# Reading a nanobody interface on a glutathione S-transferase

How does a binder grip a surface that is greasy and charged at once? This site on the glutathione S-transferase from Sneathiella sets tyrosines and prolines beside acidic and basic side chains. A binder must cover the rings without burying charges that have no partner.

The binder is a nanobody, which reaches its target mainly through three loops, CDR1 to CDR3. Each variant below is built from the incumbent, the best design so far. Everything here, structures and outcomes alike, is computed; nobody has measured the binding.

Residues are numbered sequentially along each chain shown, not by an antibody scheme.

Target sequence: MSDTILVIGNKRYSSWSLRGWLAARLSGLDFTEVLVPLYRADTPERLKEVNPKAPPKVPSLLIGDNAIWDTLAICEYLAERFPEAKLWPEDTFTRAHARSVVAEMHSSFAALRDHIPMDLSKHLAYEAQPADVAADIARICEIWRQCRADYSAAGPYLFGQISVADVFFAPVLVRFHSRSIPLDDVCQAYFDTLWALLEFVDWRSAAEKEEWVITDYGPK

Starting nanobody, the first incumbent: QVQLQQSGGGLVQAGGSLRLSCAASGRTPVNIVVGWFRQAPGKEREFVGGISVYFGFTTYADSVRGRFTISRDDAKATVYLQMNSLKPEDTAVYYCATGSFDDGAVTPSEYKIWGQGTQVTVSS

Backbone model:
């Protein structure tokens, strides 16, 4: 019976909804999901009905008459509200590094985002990617290798313990999985660790049960 | 950079049909939407319908629902607007446009690239 609502889009397709949802789950927040189908002409009106105090975007966190939008803002609210969840690393410079990586994932990789969608219904054979997409993939893998080299003693997630940095890369795992992107041993180990996160397994299981799937369109 | 080339259109009697084409050149992002718009003389441009190209969702304005159909041909990178049961009030310049969605941004203001426009005239 939570008056706290997380407004999300299609679980198969919405990368930002996955990020907000994982952060909320990892924080221990008690919330109700409200799902709005994306990519339709009436999606903005549906979002205004559910979330009148915020832009028509997902995810949005609704608490009473308050709305928090933008996934980074939701993550910072949750980290402040639930400090025991340790959503950011405790060490000052590790936390600063994690915020830098998250900010880069938040604002960059347009070629990857534009070319390889988040689509949990796909697991296609690998094909060579355009140079700009390949460069985005290479930069992401470089971030993963460096963080694993620097923080492996603290645990198996990107900065050791699970954090917002892993939350931000979870949709990238879906993009990579959907096209069977080859990974070296270090990146594959990180991929496997995050892919097995119980909350991420829950999301993927729920996505399989969605009643609407785009099966006649999409890359061949 | 995506460019849009429109074709089709012309003069048709009420009850007739036309098909408009919107062909894209260049690499299209997977999150692209193609929208159809029309503008009658002295009126504001209005949304007719659209398709999320990767996801295949179509949406239609109430005024054209059941009469107009949007489809695509991936091999030709072309989106079509099939207009059936045309009425004189469908007379307008028709535009196709593209925009993109971030996962949470679904507003028409994201239509940045427009075709040149195609006149459709429906005589009574």
């Amino acid at each position: 019976m939570s008056d706290t609502i997380l407004v999300i889009g299609n679980k198969r397709y919405s990368s930002w909804s996955l990020r907000g949802w994982l952060a909320a789950r990892l924080s221990g927040l008690d919330f109700t999901e409200v799902l709005v189908p994306l990519y339709r002409a009436d999606t903005p009106e549906r979002l205004k009905e559910v979330n009148p105090k915020a832009p028509p975007k997902v995810p949005s966190l609704l608490i009473g008459d308050n709305a928090i939008w933008d996934t980074l803002a939701i993550c910072e609210y949750l980290a402040e509200r639930f400090p025991e969840a340790k959503l950011w690393p405790e060490d000052t410079f590790t936390r600063a590094h994690a915020r830098s990586v998250v900010a880069e994932m938040h604002s960059s990789f347009a070629a990857l985002r534009d070319h390889i969608p988040m689509d949990l219904s796909k697991h296609l054979a690998y094909e060579a990617q355009p140079a700009d997409v390949a460069a985005d993939i290479a930069r992401i893998c470089e971030i993963w290798r460096q963080c694993r080299a620097d923080y492996s003693a603290a645990g198996p997630y990107l900065f050791g313990q699970i954090s917002v940095a892993d939350v931000f890369f979870a949709p990238v795992l879906v993009r990579f999985h959907s096209r069977s992107i080859p990974l070296d041993d270090v990146c594959q180990a990180y991929f496997d660790t995050l892919w097995a996160l119980l909350e991420f397994v829950d999301w993927r299981s729920a996505a399989e049960k969605e009643e609407w799937v785009i099966t006649d369109y999409g890359p061949k | 950079q995506v460019q849009l080339q429109q074709s089709g259109g012309g003069l048709v009697q009420a009850g007739g049909s036309l098909r408009l084409s919107c062909a894209a050149s260049g690499r299209t992002p997977v999150n692209i939407v193609v929208g159809w718009f029309r503008q009658a003389p002295g009126k504001e441009r209005e949304f007719v319908g659209g398709i999320s190209v990767y996801f295949g969702f179509t949406t239609y304005a109430d005024s054209v629902r059941g009469r107009f159909t949007i489809s695509r041909d991936d091999a030709k990178a072309t989106v079509y607007l099939q207009m059936n049961s045309l009425k004189p009030e469908d007379t307008a310049v028709y535009y196709c446009a593209t925009g993109s969605f971030d996962d949470g941004a679904v507003t028409p203001s994201e239509y940045k690239i427009w075709g040149q426009g195609t006149q459709v005239t429906v005589s009574s």

## D114, D132 and Y39

What follows from N to F at position 31 in CDR1, together with Y to S at position 54 in CDR2? In the incumbent, N31 makes only slight contact with the target's D114. Y54 packs against P117 and D119 and hydrogen-bonds to D119.

Prediction: the variant is predicted to bind more weakly, so the incumbent stays. Its modelled pose is too uncertain to assign new contacts. Serine is much smaller than tyrosine, so lost packing is a plausible cause, but the two mutations are not separated.

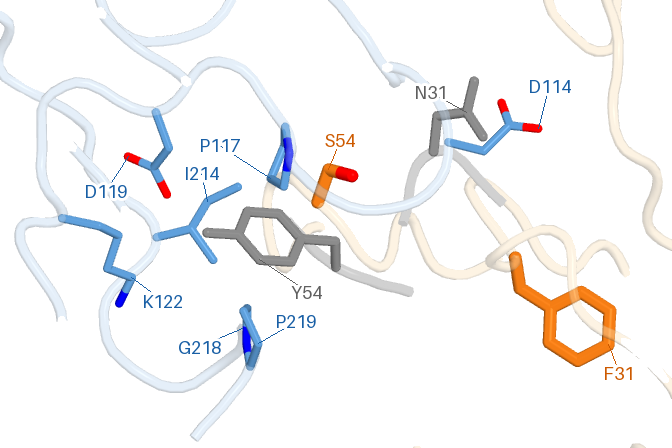
Close-up of N to F at position 31 and Y to S at position 54, laid onto the earlier design's pose, with old side chains gray, new ones orange and target residues including D114, P117 and D119 blue. The close-ups each come from a single predicted structure, whose polar contacts are dashed; the text follows the consensus of the predictions, so the two can differ.

What if R becomes G at position 27 in CDR1 and G becomes A at position 104 in CDR3? R27 forms a salt bridge with the target's D132, while G104 lightly touches P56 and K57.

Prediction: computed binding is about level, and the incumbent stays. G27 has no lasting contact, but A104 packs on Y39 and its backbone hydrogen-bonds there. The pose also shifts, bringing N31 closer to R113 and D114. Perhaps these gains offset the lost charge pair.

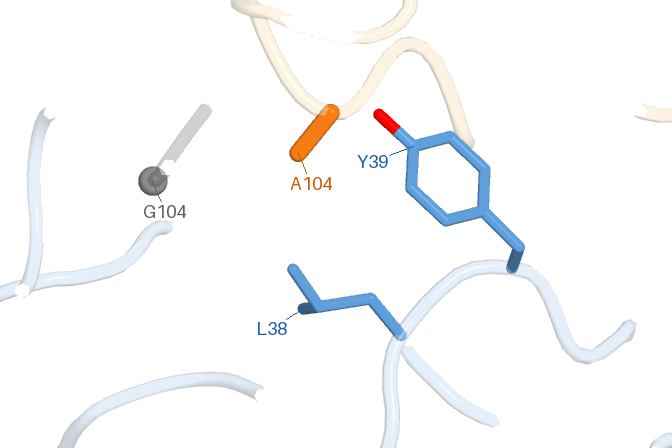
Close-up of G to A at position 104, with the old binder laid onto the new pose and target residues L38 and Y39 drawn.

Now take three mutations: S to N at position 52 in CDR2, and F to Y at position 101 and D to P at position 103 in CDR3. S52 and F101 both pack on the target's Y39. D103 packs on S14, S15 and W16 and hydrogen-bonds to this stretch and to Y39.

Prediction: computed binding goes down by a wide margin; the incumbent stays. No reliable pose emerges. Proline lacks the carboxylate of D103, which may cost polar contacts, though any of the three mutations could be responsible.

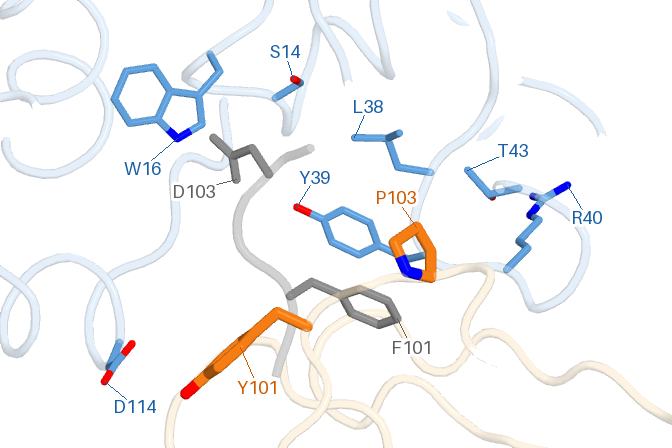
Close-up of F to Y at position 101 and D to P at position 103, laid onto the earlier design's pose, with target residues including S14, W16 and Y39 drawn.

## Y13 and Y39 beside CDR2 and CDR3

How does the interface respond to T to I at position 28 in CDR1 with F to I at position 55 in CDR2? T28 has no steady contact, and F55 packs on the target's Y13 and Y39.

Prediction: this variant is predicted to bind more tightly and becomes the incumbent. I55 keeps Y13 but loses Y39, and I28 only grazes H115. As the pose shifts, R27 packs on and hydrogen-bonds to H115, and N31 hydrogen-bonds to the backbone of R113, while D102 and D103 lose contacts. The gain may come from this resettled CDR1, but neither mutation can be credited alone.

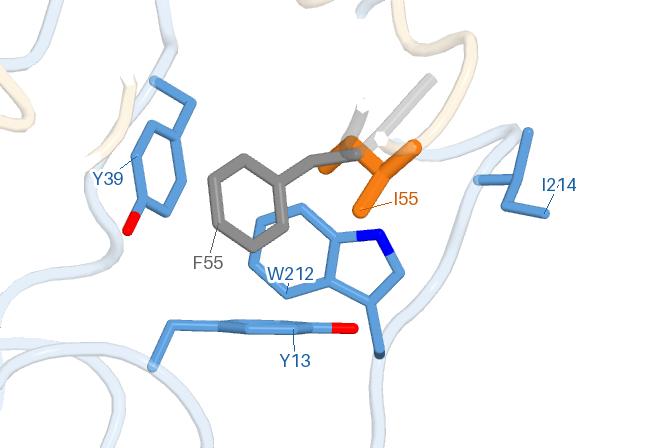
Close-up of F to I at position 55, with target residues Y13, Y39, W212 and I214 drawn.

What do I to N at position 28, F to Y at position 101 and G to Y at position 104 do together? I28 grazes H115. F101 packs on Y13 and Y39, with a backbone hydrogen bond to Y39, and G104 shares a backbone-to-backbone hydrogen bond with Y39.

Prediction: the variant is predicted to bind far more weakly, and the incumbent stays. Y101 adds P117 to its contacts and Y104 packs on L38 and Y39, but the backbone bond at 104 disappears, as do contacts from R27 and V106. The bulk of tyrosine in place of glycine may be disruptive; the trio leaves this unproven.

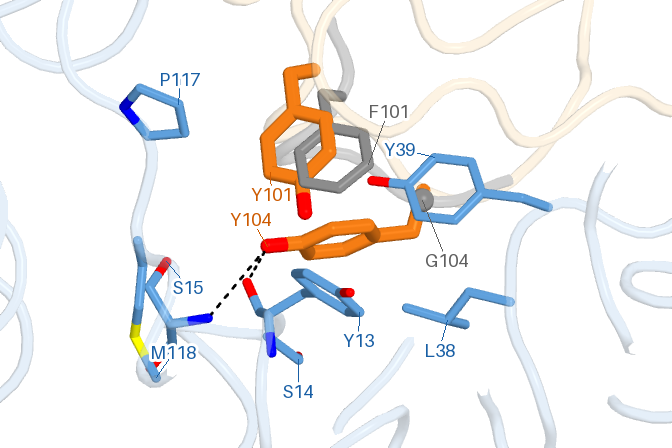
Close-up of F to Y at position 101 and G to Y at position 104, with target residues including Y13, L38, Y39 and P117 drawn.

## From H115 to P44

Can CDR1 take P to N at position 29 and V to S at position 30? P29 packs on the target's D114. V30 packs on H115 and P117 and shares a backbone-to-backbone hydrogen bond with D114.

Prediction: computed binding goes down, so the incumbent is kept. N29 still packs on D114, but S30 trades its listed contacts for a side-chain hydrogen bond to the backbone of H115. R27 also loses H115. Serine's smaller, more polar side chain probably covers H115 and P117 less well, though the mutations came as a pair.

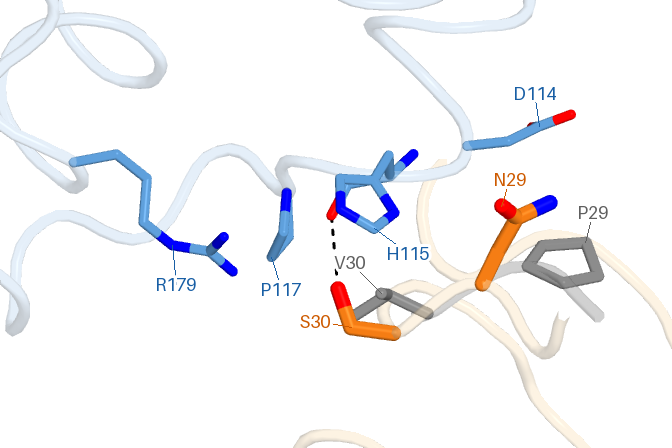
Close-up of P to N at position 29 and V to S at position 30, with target residues D114, H115, P117 and R179 drawn.

Does one extra carbon matter in V to I at position 106 in CDR3? V106 packs on the target's R40, A41 and P44.

Prediction: there is little to choose between the two, and the incumbent remains. I106 makes only light contact with P44, so the larger side chain does not by itself ensure more packing.

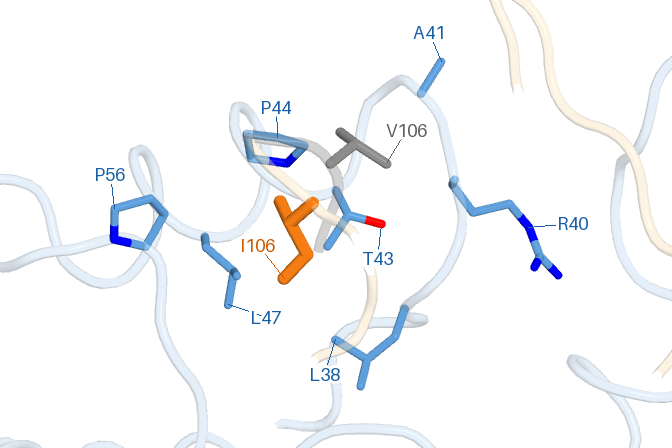
Close-up of V to I at position 106, with target residues including R40, A41, P44 and P56 drawn.

## D119 and the D114 stretch

What does Y to L at position 54 reveal on its own? Y54 packs on the target's P117 and D119 and hydrogen-bonds to D119.

Prediction: the variant is predicted to bind far more weakly; the incumbent holds. L54 keeps P117 but loses D119, and contacts from G104 and V106 go too. Leucine has no hydroxyl to hydrogen-bond with an acid, a likely part of the cost.

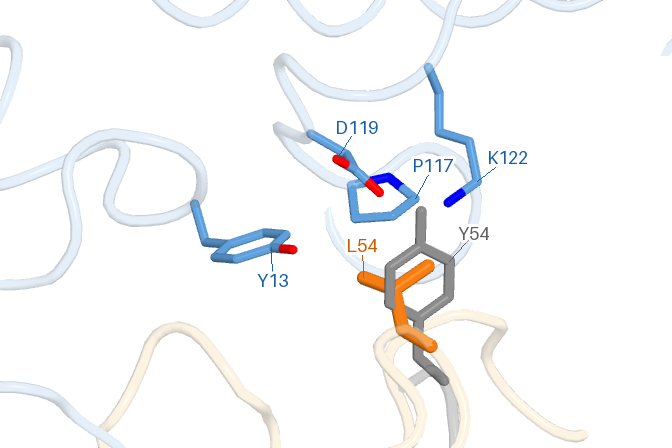
Close-up of Y to L at position 54, with target residues Y13, P117, D119 and K122 drawn.

What if R to F at position 27, N to F at position 31 and F to V at position 57 in CDR2 arrive together? R27 pairs with D132 and contacts H115. N31 packs on D114 and hydrogen-bonds to the backbones of R113 and D114. F57 packs on Y39, R40 and I214.

Prediction: computed binding drops sharply, and the incumbent stays. The pose is again unreliable. Phenylalanine cannot replace arginine's charge beside D132, which may contribute, but the mutations cannot be told apart.

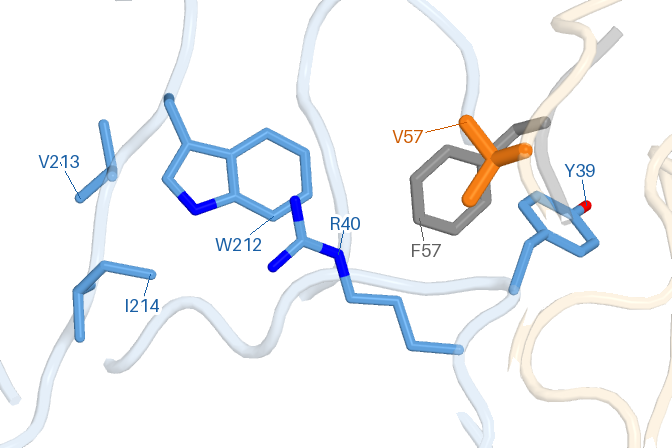
Close-up of F to V at position 57, with target residues including Y39, R40 and I214 drawn.

And N to R at position 31 alone? N31 has the same contacts with R113 and D114 as before.

Prediction: the variant is predicted to bind much more weakly, leaving the incumbent in place. R31 reaches Y13 and P117 and hydrogen-bonds to the backbones of Y13 and M118, but the pose shifts and R27 loses H115. Arginine is probably too large to sit where asparagine did.

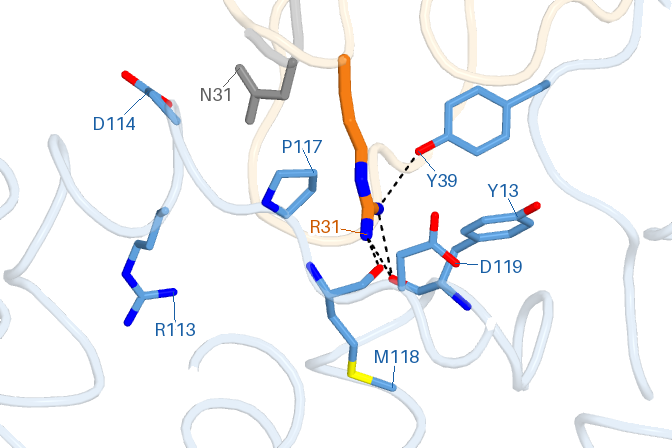
Close-up of N to R at position 31, with target residues including Y13, R113, D114 and M118 drawn.

## P44, P56 and K57 beside CDR3

What does T to L at position 107 change? T107, in CDR3, packs on the target's P44.

Prediction: computed binding goes up, and the variant becomes the incumbent. L107 packs on both P44 and P56. A larger, greasier side chain plausibly suits two prolines.

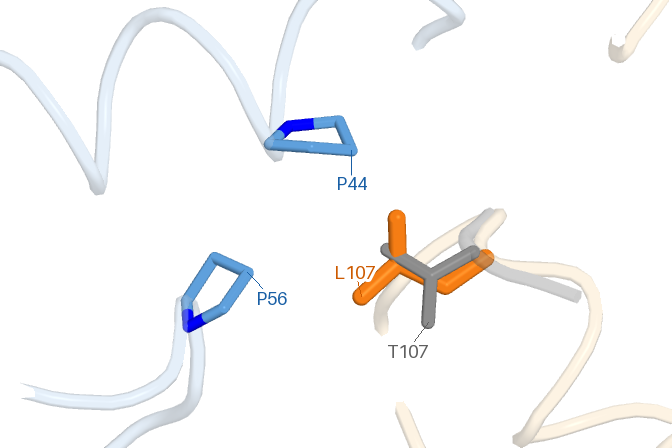
Close-up of T to L at position 107, with target residues P44 and P56 drawn.

How do I to Y at position 55 and V to I at position 106 behave as a pair? I55 packs on Y13 and I214, V106 on A41 and P44.

Prediction: the pair is predicted to bind more tightly and is carried forward. Y55 packs on Y13, P117 and D119 and hydrogen-bonds to the backbone of M118; I106 now covers Y39, R40, A41 and P44. Tyrosine's hydroxyl offers a polar contact that isoleucine cannot, a possible source of the gain, though the credit may be shared.

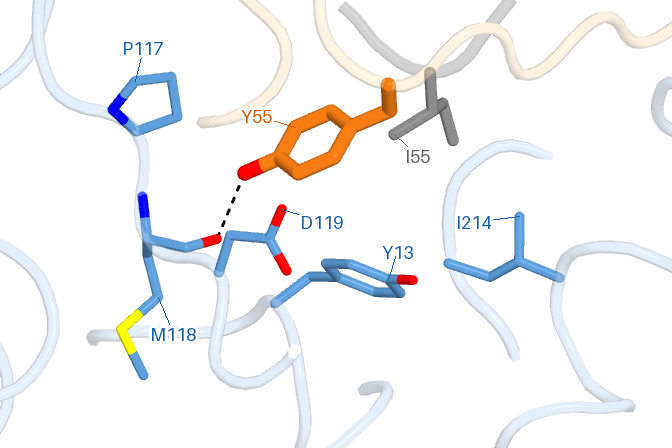
Close-up of I to Y at position 55, with target residues including Y13, P117, M118 and D119 drawn.

What of I to A at position 32, V to L at position 53 and E to D at position 110? None of the three old residues has a steady target contact.

Prediction: computed binding rises, and this variant becomes the incumbent. A32 and L53 still touch nothing steadily, while D110 forms a salt bridge with K57. N31 regains its bond to the backbone of R113, and the backbone of D103 bonds to K57. The new charge pair is a natural candidate for the gain, but it is not isolated.

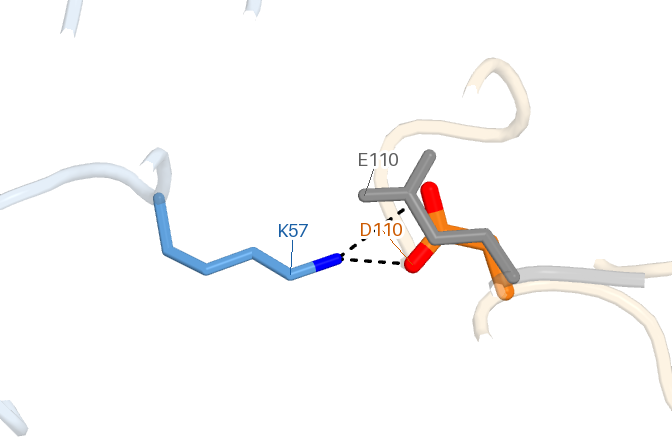
Close-up of E to D at position 110, with target residue K57 drawn.

Finally, what does I to V at position 106 do here? I106 packs on Y39, R40, A41 and P44.

Prediction: the variant is predicted to bind more weakly, and the incumbent stays. V106 keeps only Y39 and P44, consistent with its smaller size. The same exchange hardly mattered earlier, so its value seems to depend on the surroundings.

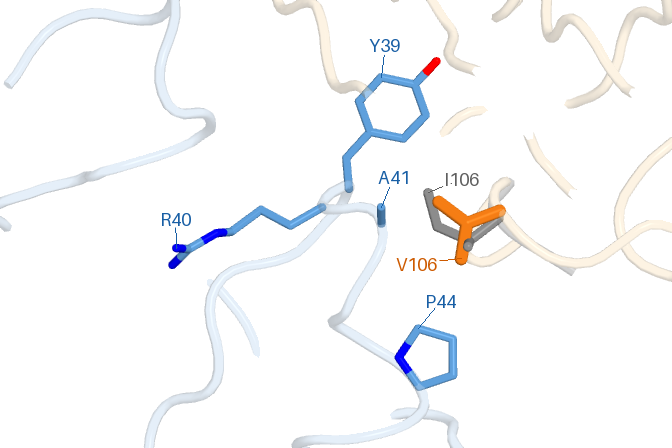
Close-up of I to V at position 106, with target residues Y39, R40, A41 and P44 drawn.

## The finished interface

The overall best is the variant with A32, L53 and D110, predicted to bind far more tightly than the starting design.

Final nanobody: QVQLQQSGGGLVQAGGSLRLSCAASGRIPVNAVVGWFRQAPGKEREFVGGISLYYGFTTYADSVRGRFTISRDDAKATVYLQMNSLKPEDTAVYYCATGSFDDGAILPSDYKIWGQGTQVTVSS

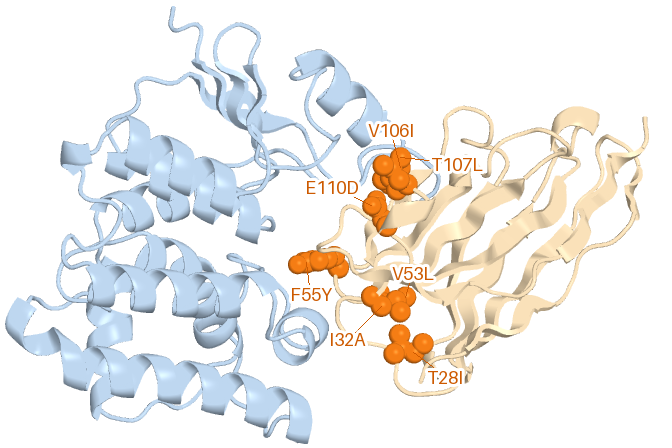
The whole final complex, with the target pale blue, the binder pale orange and the side chains that differ from the start shown as orange spheres.

## What this target wants from a binder

In CDR1, the predictions favor asparagine at 31, beside R113 and D114: arginine alone is costly there, and phenylalanine appears only in weaker combinations. V30 offers a compact greasy contact to H115 and P117. R27 suits D132 by charge, yet its loss was once tolerated alongside another mutation.

In CDR2, they favor tyrosine at 54, near P117 and D119; leucine is a poor substitute. Tyrosine at 55 joins Y13 to the backbone of M118, though its gain came with a partner. F57 packs on Y13 and Y39, but its own worth is untested.

In CDR3, they favor leucine at 107 against P44, and isoleucine at 106 in the final setting. Aspartate at 110 can pair with K57, with its share of the gain unsettled. F101 packs on Y39, and both combinations that make it tyrosine fare badly.

What to avoid, then, is bulk at 31 and the loss of tyrosine at 54. Bulk at 104 and proline at 103 are also suspect, but only from combined mutations.